# Side-chain changes in a nanobody designed against a winged helix-turn-helix regulator

The target was a winged helix-turn-helix transcriptional regulator from a Xanthomonadales bacterium: MYRIFIYRISTKNEFILNMVMSKAKDKRAARYFKALGHPVRIQIVRQLNDYGACFGGDISSQLPVAPSTTSQHLKILKDAGVITGTIDGPRRCYCIRKEALLDLKDWLKTL

The starting binder was a nanobody, numbered here sequentially along its chain: EVQLVESGGGLVQAGGSLRLSCVASGIDVSDESLAWYRQPPGNERDWVATIVDSLTVYADSVKGRFTVSRDNAKNTLYLQMNSLEPEDTATYYCWDYDWEIWGQGTLVTVSS

Predicted structure:
């Protein structure tokens, strides 16, 4: 991801842009917390994080739910941007979207 | 899947006008904080403009010449560029602050 430096902006605009950035961070955090608000989805995230790479298998064998329920949970995580990649079909390759975890970690530091 | 697709770039003479479009999918443009950036050849991406709710802010280099607007019915963000200068030559990108995604970019070339 390309890093953007805000200091090229006039001081008159700086307050508004800080407000925009704060609002975006709150909306992003709310989206991630909603996606993580289920014990099974916490387990998925923990297992993928411990794996440390894109996972190409079927994670449902490691979860206390049926494969169809696992697919629903993976979709929720992917739609929120917590995980990335292909979660269906024969070419599965999905992993934690590292930026999402960093955003949550940074957001929690502001409390 | 959340996507942004820019279009409307091309070759234009100095002093001319051009309107760029950024069509969004998987999100509602009306609910998003969005920006335009540009990357001149061989340079870093530079901020151009931001829209949040009803507020717009612009980089000093484009103030008075560029206007950001939304068309919620078409789920599209626009950048109207007037009084173009050769220094405006760049690939233009839209950016979503909430999702932290870029479009693929659209090239604008301003000839003297």
């Amino acid at each position: 991801m390309y890093r953007i430096f805000i200091y090229r902006i006039s001081t008159k605009n700086e307050f508004i842009l800080n407000m925009v950035m704060s609002k975006a961070k709150d909306k992003r955090a709310a989206r991630y917390f909603k996606a993580l608000g289920h014990p099974v989805r916490i387990q998925i995230v923990r297992q993928l994080n411990d794996y440390g790479a894109c996972f190409g298998g079927d994670i449902s064998s490691q979860l206390p739910v049926a494969p169809s329920t696992t697919s629903q949970h993976l979709k929720i995580l992917k739609d929120a941007g917590v995980i990335t990649g292909t979660i269906d079909g024969p070419r599965r390759c999905y992993c934690i979207r590292k930026e999402a975890l960093l955003d949550l970690k940074d957001w929690l530091k502001t409390l | 899947e959340v996507q942004l697709v820019e279009s409307g770039g091309g070759l234009v003479q100095a002093g001319g006008s051009l309107r760029l479009s950024c069509v969004a999918s998987g999100i509602d443009v009306s609910d998003e904080s969005l920006a335009w950036y540009r990357q001149p050849p061989g340079n870093e991406r530079d901020w151009v403009a931001t829209i949040v709710d009803s507020l717009t802010v612009y980089a000093d280099s484009v103030k008075g010449r560029f206007t950001v607007s939304r068309d919620n019915a078409k789920n599209t963000l626009y950048l109207q560029m007037n009084s173009l200068e050769p220094e405006d030559t760049a690939t233009y990108y839209c950016w979503d602050y909430d999702w932290e995604i870029w479009g693929q970019g659209t090239l604008v070339t301003v000839s003297s």

The site was largely helical, with a hydrophobic stretch (Ile16, Leu17, Val20 and Met21) followed by a basic one (Lys27, Arg28 and Arg31). The binder's second complementarity-determining region (CDR2) and framework Trp47 covered much of the hydrophobic stretch. Its CDR3 ran from Tyr97, against target Val20 and Met21, to Asp98, Trp99 and Glu100 among the basic residues.

All structures were computed, and every binding outcome was a prediction from the modelled interface, not a measurement. Each mutant was made from the best binder so far, called the baseline, and compared with it.

## 1. Positions 58 and 99

Mutating Tyr58 to Thr and Trp99 to Glu gave a large predicted loss. Tyr58, in CDR2, had made a backbone hydrogen bond to target Asn13, while Trp99 had rested against target Arg31 and Ala80. The mutant could not be placed reliably on the target. Losing the broad indole ring was a plausible cause, although the two mutations were not separated.

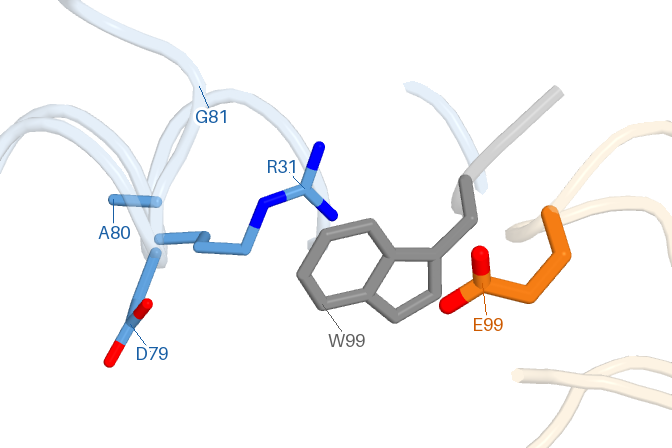
Binder Trp99 to Glu, with the old side chain in gray, the new one in orange, and target Arg31, Asp79, Ala80 and Gly81 in blue. Dashes in these pictures mark polar contacts in a single prediction; the text goes by what most predictions agree on, which may be fewer bonds.

## 2. Position 97

Tyr97 to Leu was predicted to weaken binding. The tyrosine had covered target Val20 and Met21 and formed a backbone hydrogen bond to target Arg28. No dependable binding geometry emerged for leucine, but the result suggested that hydrophobicity alone could not replace the ring's reach and shape.

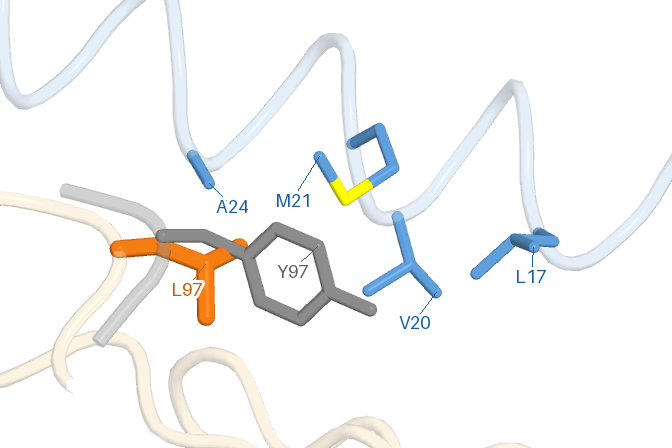
Binder Tyr97 to Leu beside target Leu17, Val20, Met21 and Ala24.

## 3. Position 97

With Tyr97 changed to Arg, predicted binding was far weaker. The new contacts were uncertain. Arginine would bring a positive charge to nonpolar target Val20 and Met21, next to an already basic stretch, which may explain why it fared worse than leucine.

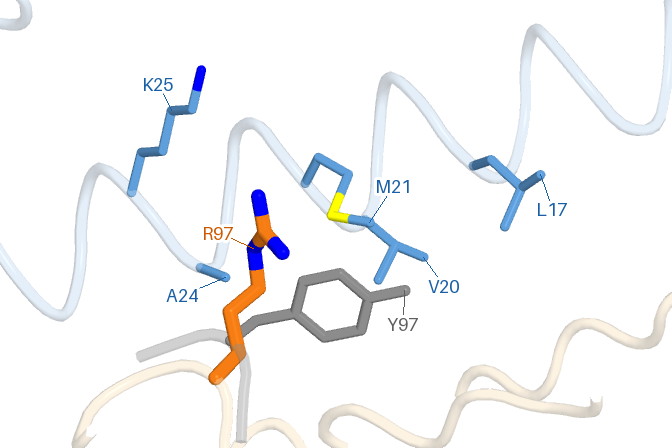
Binder Tyr97 to Arg with target Leu17, Val20, Met21, Ala24 and Lys25.

## 4. Position 99

Trp99 to Gly was strongly disfavored by the calculation. Glycine removed the side chain that had lain against target Arg31 and Ala80, and the complex became poorly defined. This single mutation showed that the prediction depended on Trp99, probably through its packing, though added flexibility in CDR3 could also have contributed.

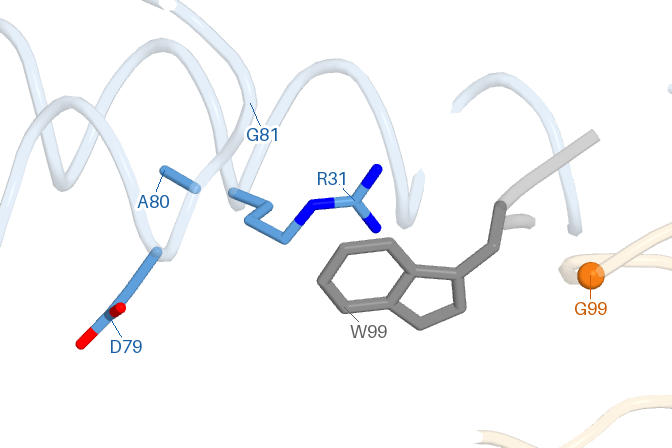
Binder Trp99 to Gly near target Arg31, Asp79, Ala80 and Gly81.

## 5. Positions 31 and 55

Asp31 to Glu in CDR1, combined with Leu55 to Trp in CDR2, was expected to hurt binding. Glu31 kept the backbone hydrogen bond to target Lys27. Leu55 had only grazed target Ile16 and Met19, and Trp55 merely brushed target Lys23, while binder Trp95 gained contact with target Tyr2. These changes did not clearly explain the loss.

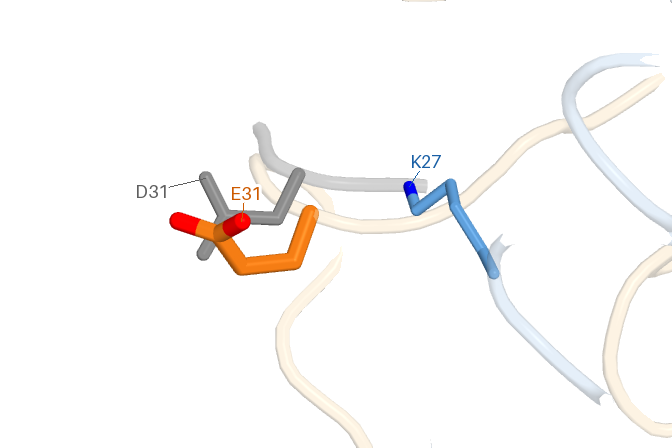
Binder Asp31 to Glu alongside target Lys27.

## 6. Positions 57 and 99

A large predicted loss followed Val57 to Tyr together with Trp99 to Glu. Val57, in CDR2, had sat against target Ile16, and neither new residue could be located with confidence. Removing the indole from target Arg31 and Ala80 may have been enough, as in mutant 4, so the effect of Tyr57 remained unknown.

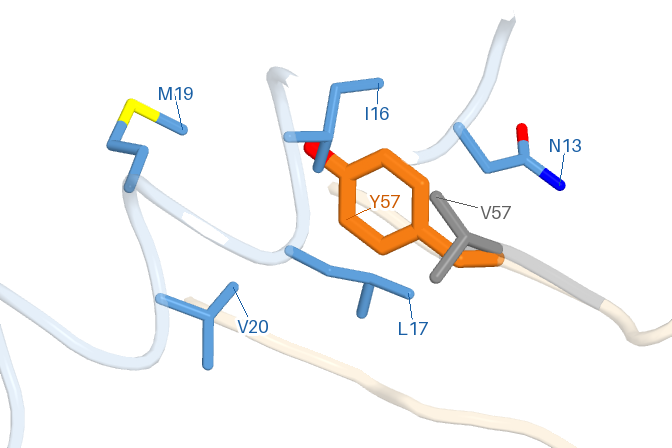
Binder Val57 to Tyr, overlaid on the baseline pose, with target Asn13, Ile16, Leu17, Met19 and Val20.

## 7. Positions 33 and 58

Ser33 to Val and Tyr58 to Ser were together predicted to weaken binding. In CDR1, Ser33 had scarcely reached target Val20, whereas valine lay against both Val20 and Ala24. Ser58 retained the backbone hydrogen bond to target Asn13. Binder Val52, Trp95 and Asp98 gained contact with target Lys23, Tyr2 and Arg28, respectively, but binder Thr50 left target Leu17. The added packing thus brought no net benefit, and neither mutation could be blamed alone.

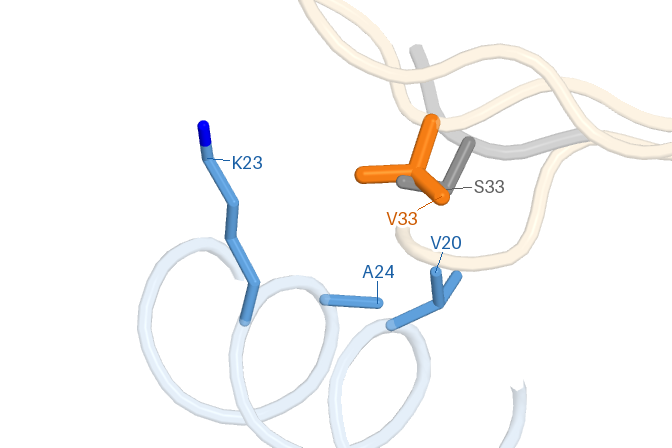
Binder Ser33 to Val with target Val20, Lys23 and Ala24.

## 8. Position 98

Asp98 to Gly was disfavored by the calculation. The aspartate had lain against target Lys27 and formed a salt bridge with it, while glycine made only glancing contact with target Ala24, Arg28 and Arg31. Loss of the charge pair was the likeliest explanation.

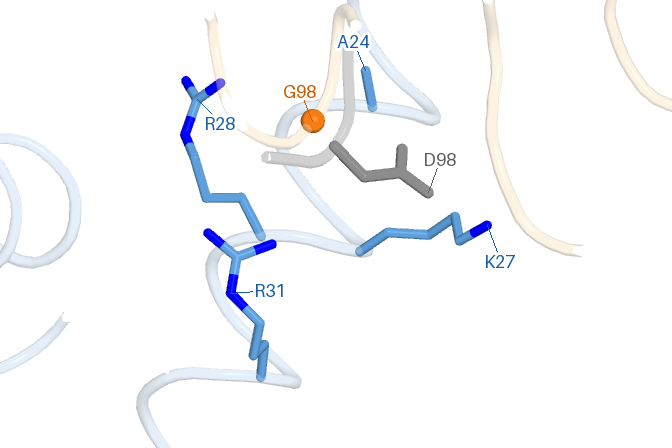
Binder Asp98 to Gly among target Ala24, Lys27, Arg28 and Arg31.

## 9. Position 97

Shortening Tyr97 to Ala produced a predicted loss. The model gave no trustworthy placement, but a methyl group was unlikely to span target Val20 and Met21 as the ring had. Both nonpolar replacements cost less than arginine, consistent with a hydrophobic site best filled by tyrosine.

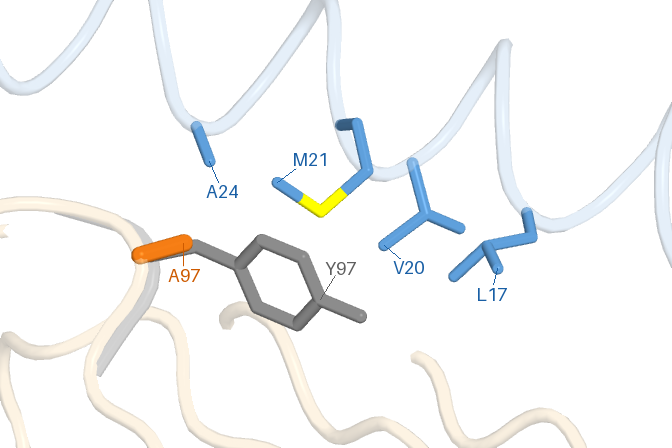
Binder Tyr97 to Ala beside target Leu17, Val20, Met21 and Ala24.

## 10. Positions 31 and 57

The mutant carrying Asp31 to Trp and Val57 to Trp had far weaker predicted binding. The original residues had supplied a backbone hydrogen bond to target Lys27 and packing against target Ile16, respectively. Their replacements had no reliable modelled contacts. Either bulky ring might have crowded the interface.

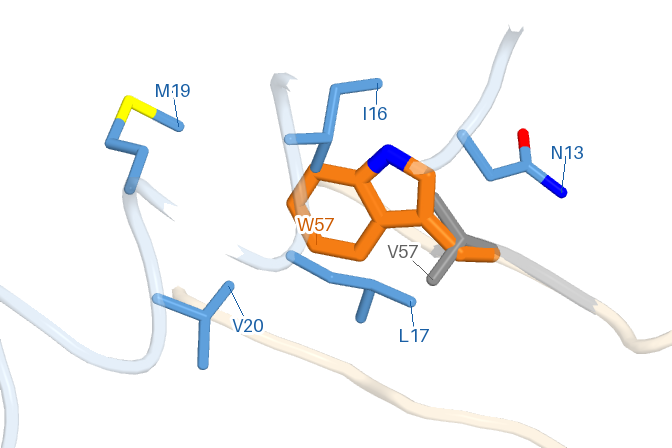
Binder Val57 to Trp, superimposed on the baseline pose, with target Asn13, Ile16, Leu17, Met19 and Val20.

## 11. Positions 55 and 99

Leu55 to Val with Trp99 to Thr was expected to hurt binding severely. The arrangement of the complex was uncertain. Since Leu55 had been peripheral, suspicion fell on threonine, which offered target Arg31 and Ala80 much less surface than tryptophan. The starting design remained the baseline.

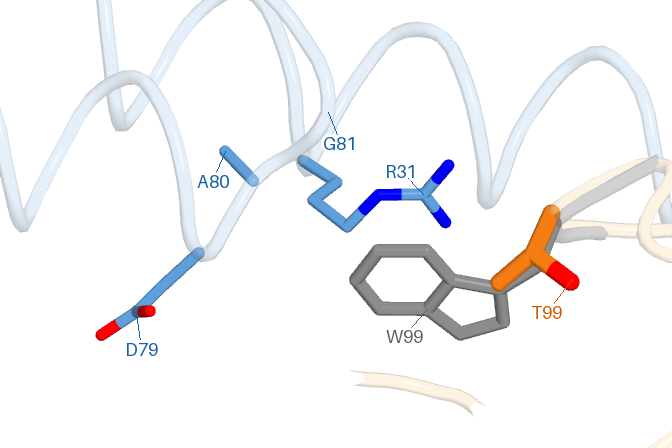
Binder Trp99 to Thr, overlaid on the baseline pose, with target Arg31, Asp79, Ala80 and Gly81.

## 12. Positions 52 and 58

Val52 to Phe and Tyr58 to Phe, both in CDR2, were together predicted to strengthen binding. Val52 had contacted target Val20, and the larger phenylalanine reached Ile16 as well, bridging nonpolar residues one helical turn apart. Phe58 preserved the backbone hydrogen bond to target Asn13. Wider hydrophobic coverage at position 52 was a plausible cause, though a contribution from position 58 could not be excluded. Both mutations entered the baseline.

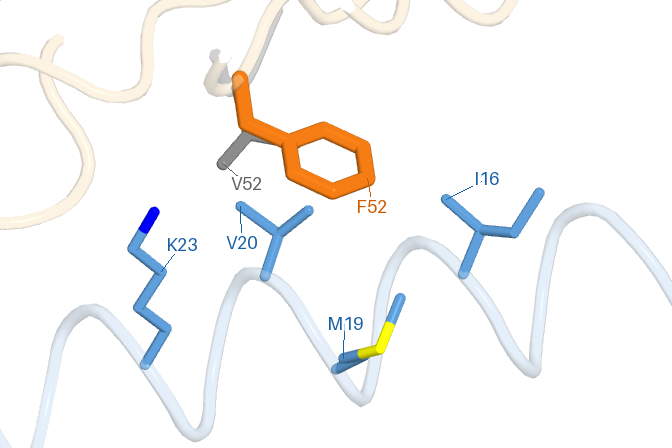
Binder Val52 to Phe with target Ile16, Met19, Val20 and Lys23.

## 13. Positions 31 and 50

Combining Asp31 to Glu with Thr50 to Trp caused a large predicted loss. In the new baseline, Asp31 still made its backbone hydrogen bond to target Lys27, and Thr50 in CDR2 lay against target Leu17 and Val20. The mutant's position on the target was unresolved. Tryptophan may have been too large for the space threonine occupied, but it was not tested alone.

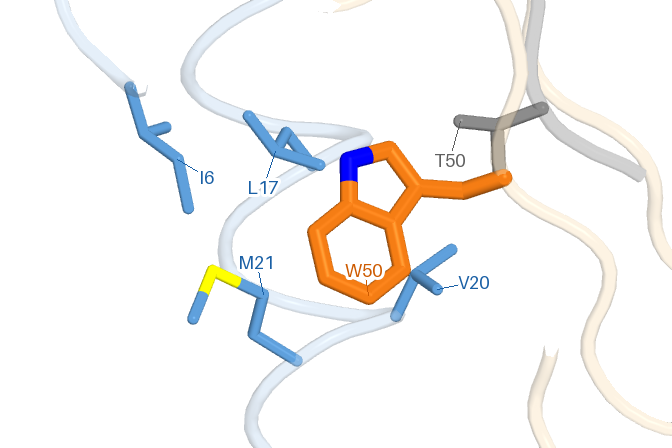
Binder Thr50 to Trp near target Ile6, Leu17, Val20 and Met21.

## 14. Position 52

When Phe52 was changed to Ile, predicted binding was weaker. Isoleucine kept contact with target Val20 but exchanged Ile16 for Lys23. Neither valine nor isoleucine had packed against target Ile16, supporting the inference that the ring's reach toward it mattered.

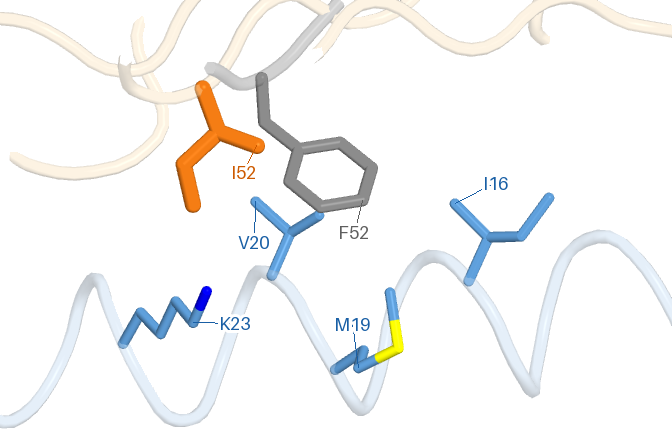
Binder Phe52 to Ile beside target Ile16, Met19, Val20 and Lys23.

## 15. Position 100

Glu100 to Asn, in CDR3, was favored by the calculation. Glutamate had formed a salt bridge with target Arg28 but also sat near the like charge of target Asp103. Neutral asparagine stayed against Arg28, hydrogen-bonded to Asp103 and made a backbone hydrogen bond to target Arg97. Replacing repulsion with hydrogen bonds apparently outweighed the lost salt bridge.

The binder also shifted, so the gain may not have been purely local. Its Glu1 gained a hydrogen bond to target Thr84, and its Trp95 and Tyr97 gained packing against target Met21 and Ala24, respectively. Target Lys27 lost its backbone hydrogen bond with binder Asp31 and a salt bridge with binder Glu32, and binder Thr50 withdrew from target Val20. This mutant became the baseline.

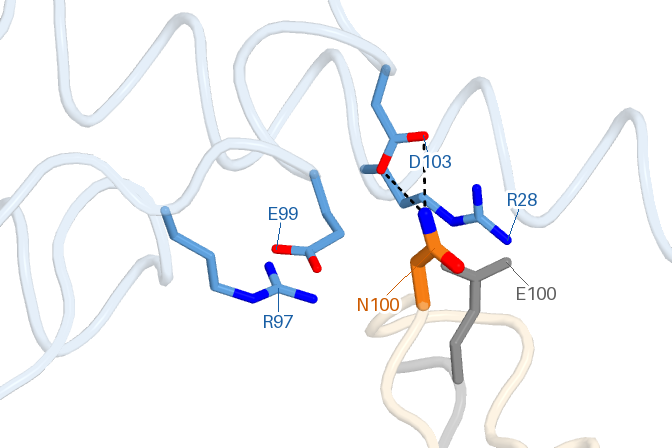
Binder Glu100 to Asn with target Arg28, Arg97, Glu99 and Asp103.

## 16. Position 31

Asp31 to Thr left predicted binding essentially unchanged. In the shifted complex neither residue touched the target consistently, which probably explained the tolerance. The baseline kept Asp31.

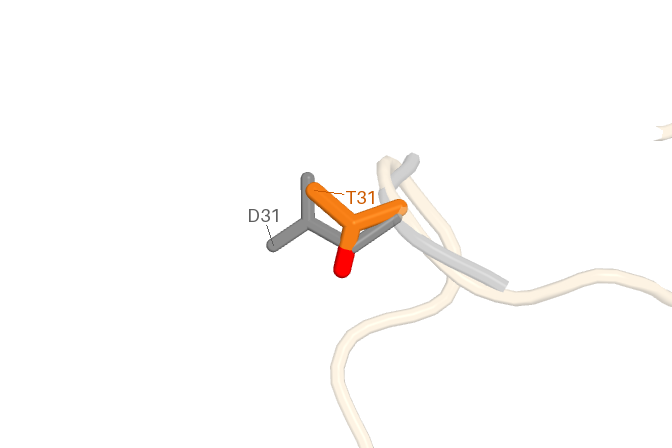
Binder Asp31 to Thr, with no target residue near enough to be drawn.

## 17. Position 33

Ser33 to Trp was predicted to weaken binding greatly. Serine had only skimmed target Val20, and no credible placement was found for the mutant. Valine had fitted here in mutant 7, albeit without a net gain, but an indole may have exceeded the available space.

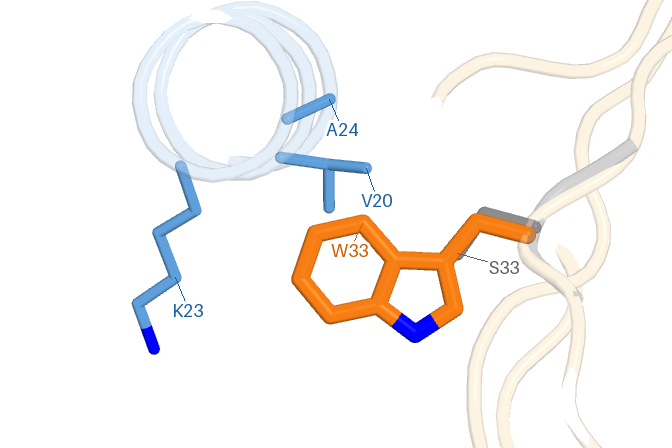
Binder Ser33 to Trp near target Val20, Lys23 and Ala24.

## The resulting design and the target's preferences

The best design carried Val52 to Phe, Tyr58 to Phe and Glu100 to Asn: EVQLVESGGGLVQAGGSLRLSCVASGIDVSDESLAWYRQPPGNERDWVATIFDSLTVFADSVKGRFTVSRDNAKNTLYLQMNSLEPEDTATYYCWDYDWNIWGQGTLVTVSS

Its predicted binding was far stronger than that of the starting nanobody, although its interface was modelled with only moderate confidence.

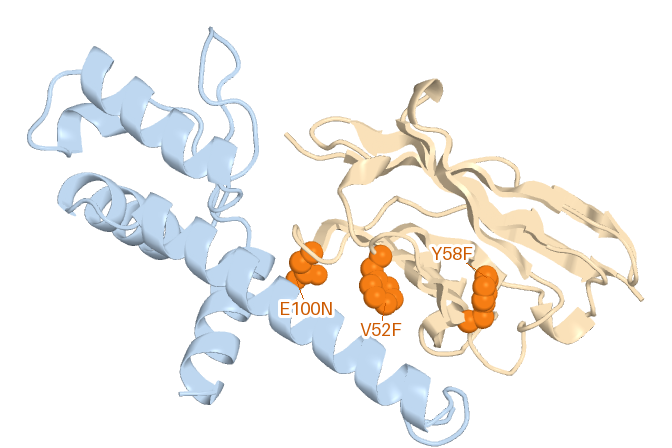
The final complex, with the target in pale blue, the binder in pale orange and side chains that differ from the start as orange spheres.

The predictions favored aromatic side chains at three binder positions: Phe52 across target Ile16 and Val20, Tyr97 over target Val20, Met21 and Ala24, and Trp99 against target Arg31 and Ala80. They also favored an acid at position 98, paired with target Lys27, and a neutral hydrogen-bonding residue at position 100, where target Asp103 lay close by. In the framework, binder Asp46 paired with target Arg8 and binder Trp47 covered target Ile9 and Leu17, but neither was varied.

The calculation disfavored replacing those three rings, especially with a positive charge at position 97 or glycine at position 99. Added bulk was no general remedy: tryptophan at binder position 33 was strongly disfavored, and every mutant with it at 31, 50, 55 or 57 also lost ground, though always alongside another mutation. Overall, the predictions favored rings that spanned neighboring nonpolar groups, compact residues beside them, and charges suited to all the nearby target residues.